We start with a 63-residue minibinder set against a NAC domain-containing protein from the olive family, Oleaceae.

The target sequence, possibly one domain of that protein, was: MGSQYGHIIDLPIGYRFVPKDEELMEFYLAKKVRNGPIPLDVIKDVDAGEIYSKHPKTLVENVCDHEKSWYFFTHKNDGDVEEEKKTIRIVGDGIGFWRGLLVEDLIYNSNGDVFAFKTHWRYFEGPIIKGKRTNWTMEEYRLRNNASTSSNGNDQQAMEWVLVRMKKGRVYDCLF

The starting binder was: PLPVEILEVILTPNDDGSVDIRVRFRNGYDVLSLQARVDKPEEAEAMIKEMADKAARILDKVN

In silico complex, binder last:
Amino acid sequence: MGSQYGHIIDLPIGYRFVPKDEELMEFYLAKKVRNGPIPLDVIKDVDAGEIYSKHPKTLVENVCDHEKSWYFFTHKNDGDVEEEKKTIRIVGDGIGFWRGLLVEDLIYNSNGDVFAFKTHWRYFEGPIIKGKRTNWTMEEYRLRNNASTSSNGNDQQAMEWVLVRMKKGRVYDCLF
Amino acid sequence: PLPVEILEVILTPNDDGSVDIRVRFRNGYDVLSLQARVDKPEEAEAMIKEMADKAARILDKVN
Repeated sequence: MGSQYGHIIDLPIGYRFVPKDEELMEFYLAKKVRNGPIPLDVIKDVDAGEIYSKHPKTLVENVCDHEKSWYFFTHKNDGDVEEEKKTIRIVGDGIGFWRGLLVEDLIYNSNGDVFAFKTHWRYFEGPIIKGKRTNWTMEEYRLRNNASTSSNGNDQQAMEWVLVRMKKGRVYDCLF
Repeated sequence: PLPVEILEVILTPNDDGSVDIRVRFRNGYDVLSLQARVDKPEEAEAMIKEMADKAARILDKVN
């Protein structure tokens, strides 16, 4: 049985993929949304249900362990659009949750216009009341046109591509 | 594969004498940023060339 997932680029030990936010938006997410050519092996597609079904360590366990950041494309459901202001996302049947900041970072294009938004999340193990903070974080990126695009009169059922940068901090460097 | 342009190189020395090397590569309309480390500053040029070869192969797969 062949691999069902495109493998992220096999970088030699010691190499890291370190894009800037505007680079991720302009050369990866924007091209993904427009169905333009992007490297198949750079950032893989992962179903949103899979991302929120299990502990982040389990999600990335088939990827090289020396990596500190993992990048995915995923779709948001229409229900997620209505729930954009949620700051808690339950994982699995309550094995953990992502807690998010309400404030989004703005990402600007070369013309100086706001072009995308970045949301920050931290993973906690266990139930919301007694969750244990972990060193797992997630940055969720979306293009401005996906968040505010609806031309008046257009159907807003369109799925929205997002880019996820999942990170694992070191225990000694893990700060909230 | 098409050759890559180097848009940016940042060298960051570390306390132990090693150097972190961040390079931003372009091949046409695609951009790739990579970071690696060398043990000694004099190894940086060779590492940048090695990184450029890797970036060229990666970016060639876009087309």

Every structure and every change in binding here came from a computer model judging predicted interfaces, and none was measured.

The binder laid its third strand along a target loop, with its Ser33 and Gln35 pairing backbone to backbone with the target's Val18 and Arg16. Beside that strand, the binder's helix rested on the target's Ile9, Pro12 and Tyr15, and its tail reached the target's Pro37 to Pro39. Each step was judged against the best design so far, the incumbent.

The first swap, L34R, made the design far less likely to bind, by the model. Leu34, on the binder's third strand, had rested against the target's Leu11 and Tyr15. The variant could not be placed reliably, perhaps because a charged arginine is costly to bury among such greasy neighbours.

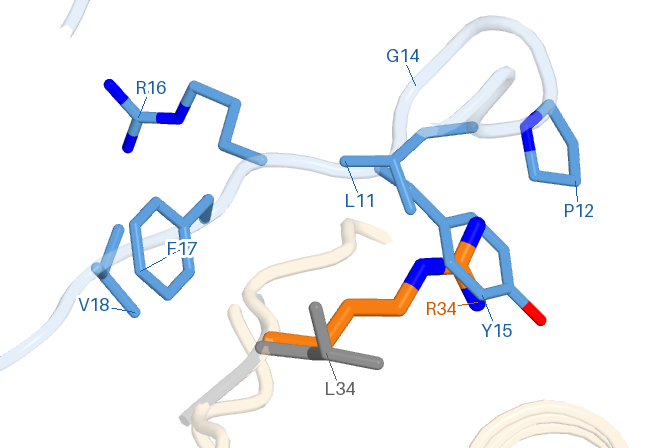
L34R laid onto the earlier pose, with the old side chain gray, the new one orange and target residues, including Leu11 and Tyr15, blue. These views use one predicted model apiece and draw its polar contacts as dashes; the text follows the consensus of the predictions, so the two can differ.

Next door, S33Y was predicted to be very harmful. Besides pairing with the target's Val18, the binder's small serine had hydrogen-bonded to the target's Glu23. With tyrosine no convincing complex emerged, which suggested too little room for a ring where the backbones met.

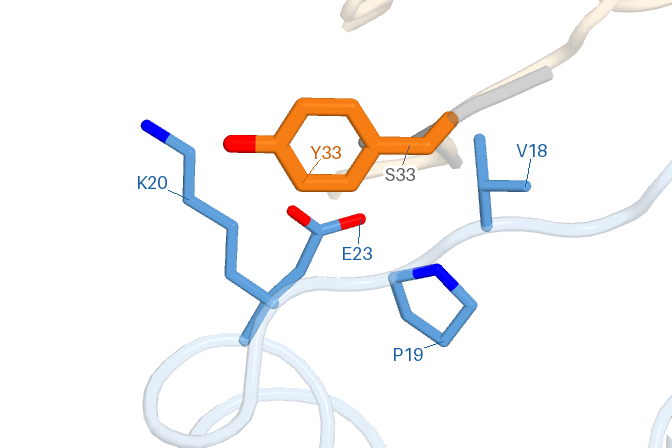
S33Y laid onto the earlier pose, near the target's Val18 and Glu23.

With V31K, the model rated binding much less likely. The binder's Val31 had nestled against Glu23 and Phe27 on a target helix, its backbone hydrogen-bonded to the target's Tyr28. The lysine variant found no dependable position. Any attraction to the glutamate apparently could not replace valine's compact, nonpolar fit.

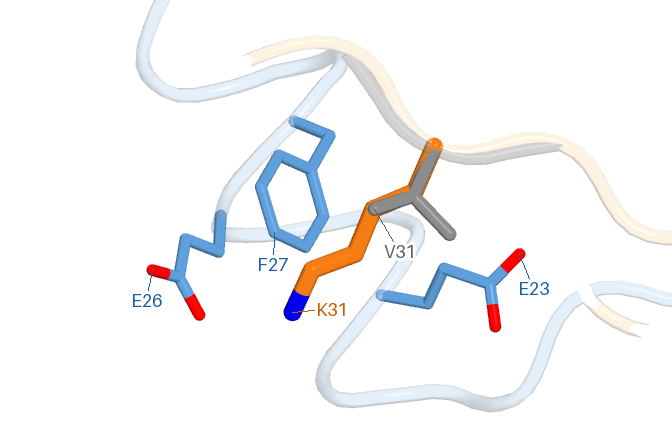
V31K laid onto the earlier pose, beside the target's Glu23, Glu26 and Phe27.

On the binder's helix, I58F came out as strongly harmful in the prediction. Ile58 had leaned on the target's Ile9, and with phenylalanine the docking became uncertain. Both side chains are hydrophobic, so the ring's size or shape may have been the trouble in this design.

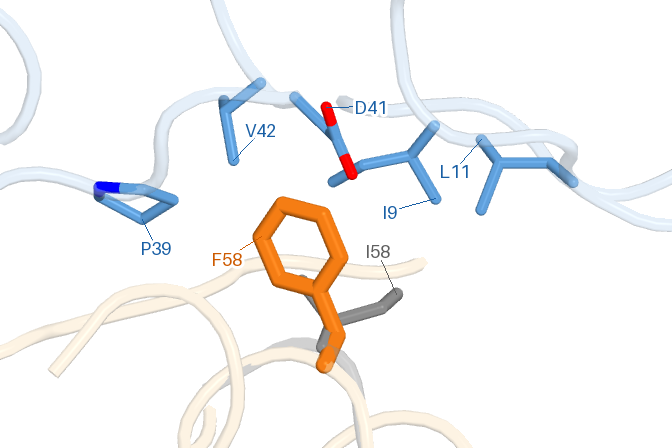
I58F laid onto the earlier pose, among the target's Ile9, Leu11 and Val42.

The swap E50A was predicted to be helpful, and it gave a new incumbent. This position on the binder's helix only grazed the target's Tyr15, before and after, but one turn along, the binder's Lys54 gained contact with the target's Asp10. Removing the glutamate may have freed that lysine, and alanine also suits a helix well.

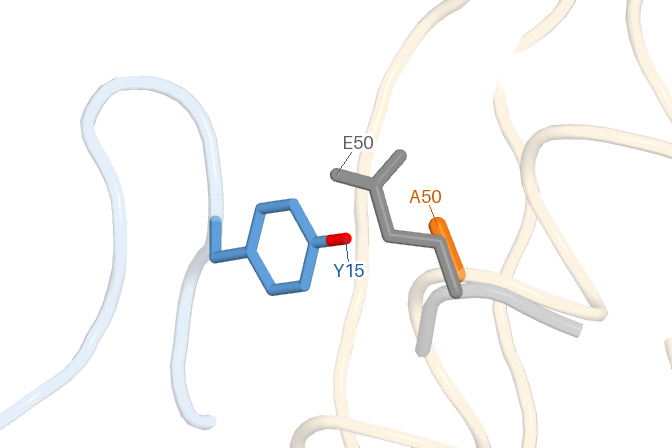
E50A beside the target's Tyr15.

Tried with Ala50 in place, I58F left the design far less likely to bind, by the model. In this incumbent the binder's Ile58 merely brushed the target's Leu11 and Val42, yet the variant had no trustworthy placement. Losing such light contacts hardly explained so large a drop.

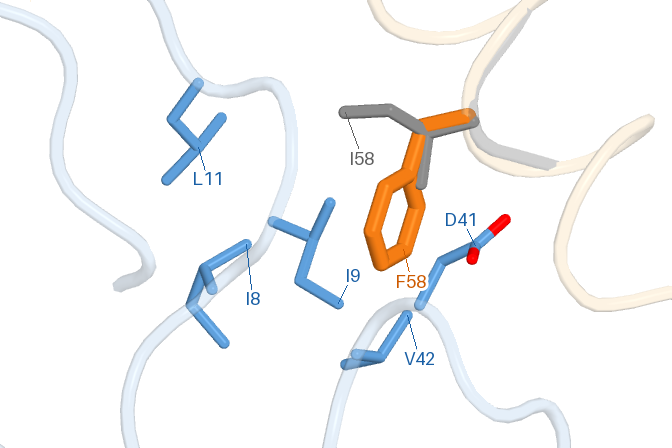
I58F laid onto the earlier pose, with the target's Ile8, Leu11 and Val42.

For L34Y, the prediction was severe harm. The binder's Leu34 had been in contact with the target's Leu11, and tyrosine left the arrangement of the chains unresolved. Since arginine had also fared badly, the site seemed to need a nonpolar side chain of moderate size.

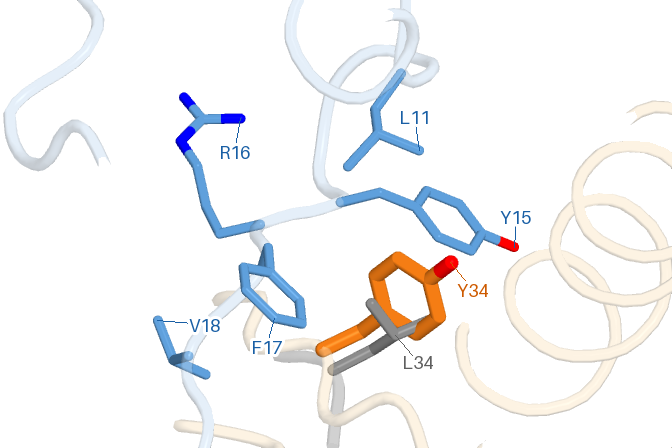
L34Y near the target's Leu11, Tyr15 and Phe17.

K54V made binding more likely, by the model, and joined E50A in the incumbent. The binder's Lys54 had touched the target's Asp10, Pro12 and Tyr15, with a hydrogen bond to the Asp10 backbone. Valine gave up Asp10 but kept both rings, which plausibly suited a short hydrophobic group better than a flexible, charged one. Meanwhile the target's Glu23 gained a hydrogen bond from the backbone of the binder's Ser33 and lost contact with the binder's Arg24.

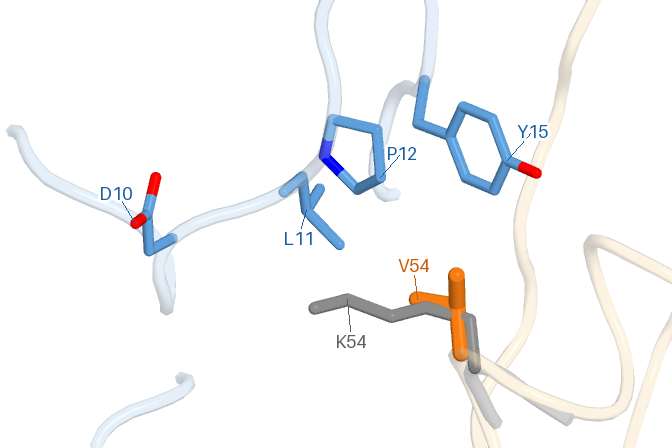
K54V with the target's Asp10, Pro12 and Tyr15.

The next step, D30G, was predicted to help and was carried forward too. Asp30, on the binder's third strand, had formed a salt bridge with the target's Lys31, whereas glycine held no lasting contact. The gain appeared in the binder's tail, where Lys61 and Asn63 made new backbone hydrogen bonds with the target's Leu40 and Ile38, although the binder's Val62 let go of the target's Pro39. Dropping the side chain may have let the tail settle along that loop.

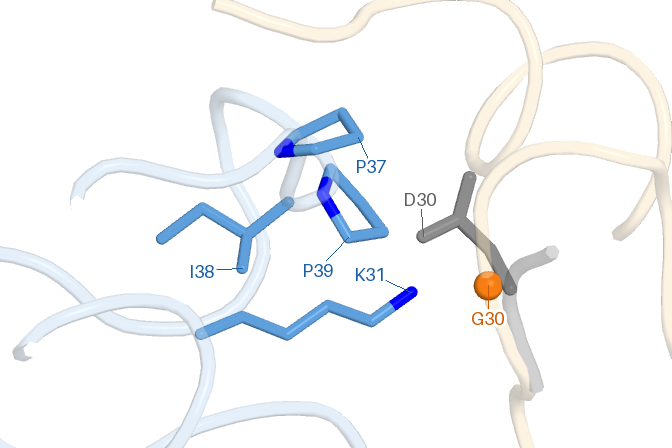
D30G near the target's Lys31, Pro37, Ile38 and Pro39.

On this new incumbent, S33Y was far less likely to bind, by the model. The binder's serine had still held the target's Val18 and Glu23, and tyrosine again yielded no reliable complex. The swaps elsewhere had apparently opened no room here.

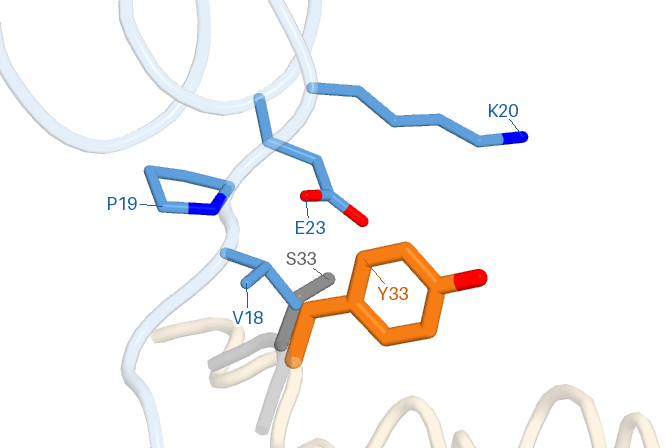
S33Y with the target's Val18, Pro19, Lys20 and Glu23.

I58V was predicted to be harmless but no help, so the incumbent stayed. The binder's Ile58 had skimmed the target's Ile8, Leu11, Pro39 and Val42, and the shorter valine skimmed only the latter two. Those faint contacts probably contributed little.

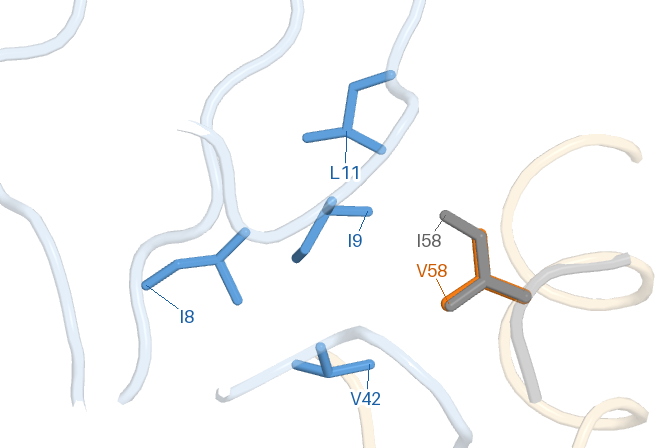
I58V among the target's Ile8, Ile9, Leu11 and Val42.

The model judged L32W very harmful. Leu32, on the binder's third strand, had fitted against the target's Phe17 and Val42, and with tryptophan the binder could not be docked with any certainty. The double ring was presumably too large for that hydrophobic niche.

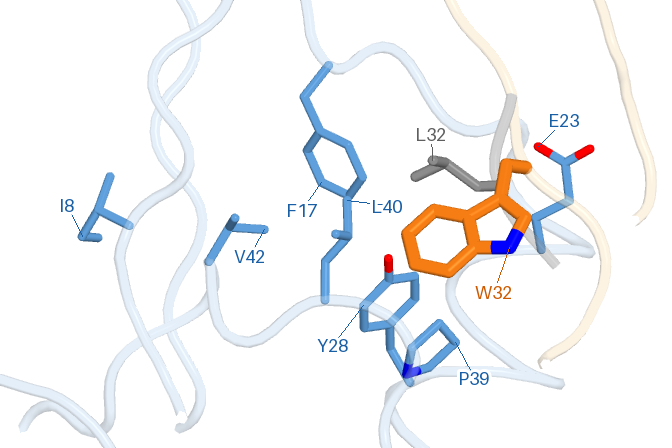
L32W near the target's Phe17, Tyr28 and Val42.

After Y29K, the design was about as likely to bind as before, by the model, and the swap was not kept. In a binder loop, Tyr29 had hydrogen-bonded through its backbone to the target's Lys31. The new lysine made only glancing contact with that residue and the target's Pro37, so neither the ring nor the bond seemed essential.

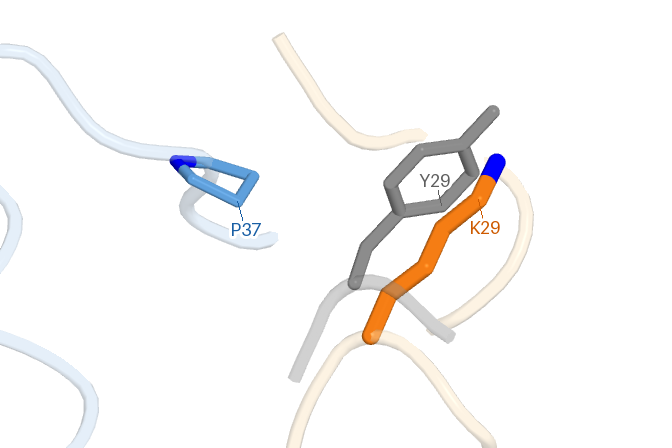
Y29K beside the target's Pro37.

L32Y made binding much less likely, by the model. The binder's tyrosine lay against the target's Pro39 and Leu40 instead of Phe17 and Val42. The binder's Asn27 and Tyr29 picked up contacts with the target's Pro39 and Ile38, but the tail lost both backbone hydrogen bonds to that loop, along with its packing against Ile38. As with tryptophan, an aromatic ring seemed unable to take leucine's place.

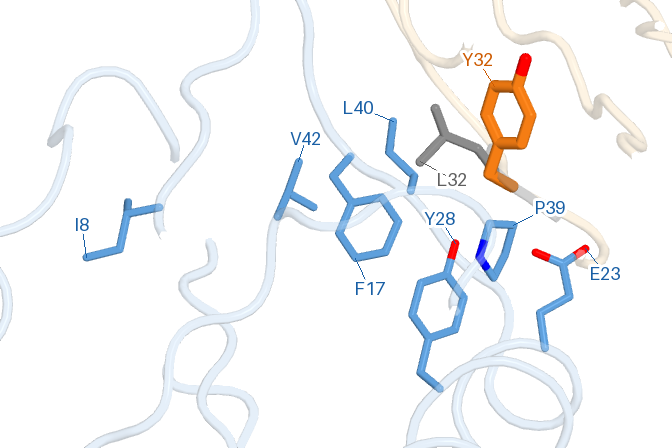
L32Y among the target's Phe17, Pro39, Leu40 and Val42.

At the binder's tip, N63G was predicted to be neutral, and the incumbent stood. Glycine lost the asparagine's contact with the target's Leu40 but kept the backbone hydrogen bond to the target's Ile38. The main chain appeared to be what mattered there.

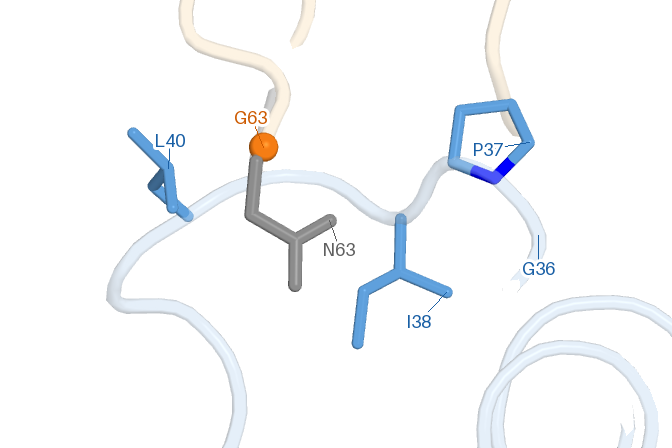
N63G near the target's Pro37, Ile38 and Leu40.

Then came I58F on the incumbent carrying Gly30, Ala50 and Val54, and here it was predicted to be harmless, though with no gain to keep. Where isoleucine had made only light contact, the ring settled against the target's Ile9, Leu11, Asp41 and Val42. K54V and D30G had both arrived since the previous attempt, so either or both may have made room for it.

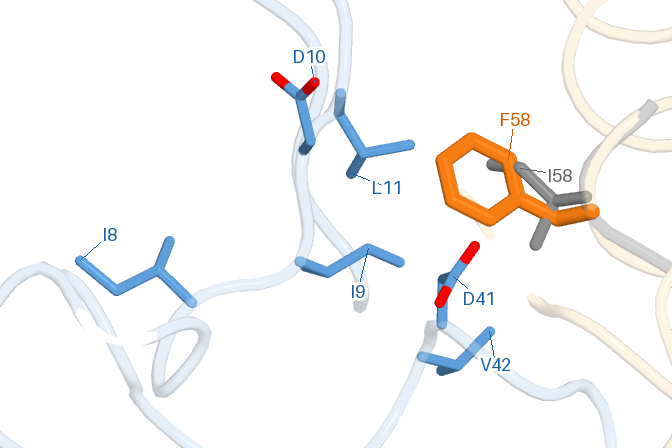
I58F with the target's Ile9, Leu11, Asp41 and Val42.

S33A left the modelled likelihood of binding about unchanged and was not adopted. The binder's alanine kept the backbone pairing and packing with the target's Val18. It lost the hydrogen bonds to the target's Glu23, against which the binder's Arg24 now rested. Set beside tyrosine, this suggested that smallness mattered more than the hydroxyl.

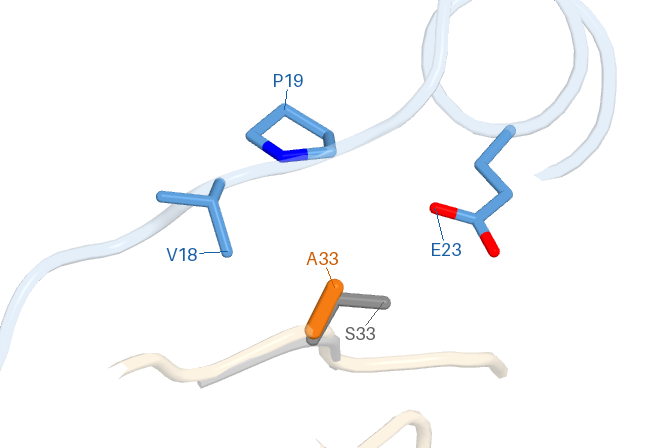
S33A beside the target's Val18, Pro19 and Glu23.

The best design overall was therefore D30G/E50A/K54V. By the model, it was far more likely to bind than the start, and its interface was predicted with confidence.

Its sequence was: PLPVEILEVILTPNDDGSVDIRVRFRNGYGVLSLQARVDKPEEAEAMIKAMADVAARILDKVN

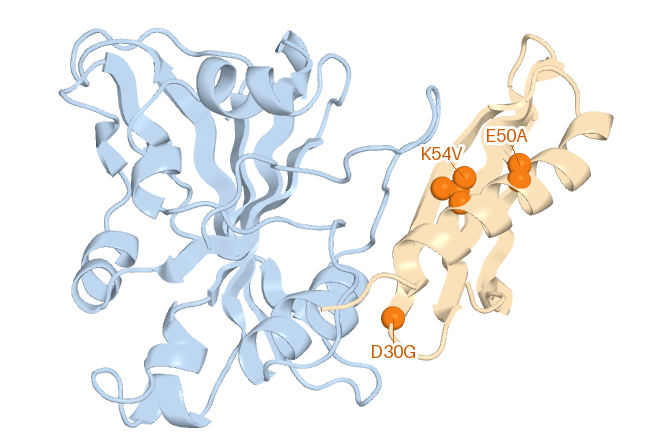
The whole final complex, with the target pale blue, the binder pale orange and the D30G/E50A/K54V positions as orange spheres.

So what did this target want from a binder? The predictions favored a strand paired with the target's Arg16 and Val18, carrying closely sized side chains: valine at binder position 31, leucines at 32 and 34, and a small serine or alanine at 33. On the binder's helix they favored alanine at 50 and nonpolar cover for the target's Pro12 and Tyr15, supplied between them by Met47, Met51 and Val54. They also preferred glycine at binder position 30, with the tail paired to the target's Ile38 and Leu40, even at the price of a salt bridge.

Binder positions 29 and 63 tolerated the swaps tried, and 58 accepted valine, though it took phenylalanine in only one setting. What the predictions warned against most consistently lay on the binder's central strand: lysine at 31, arginine at 34, and bulky aromatic rings at 32, 33 or 34.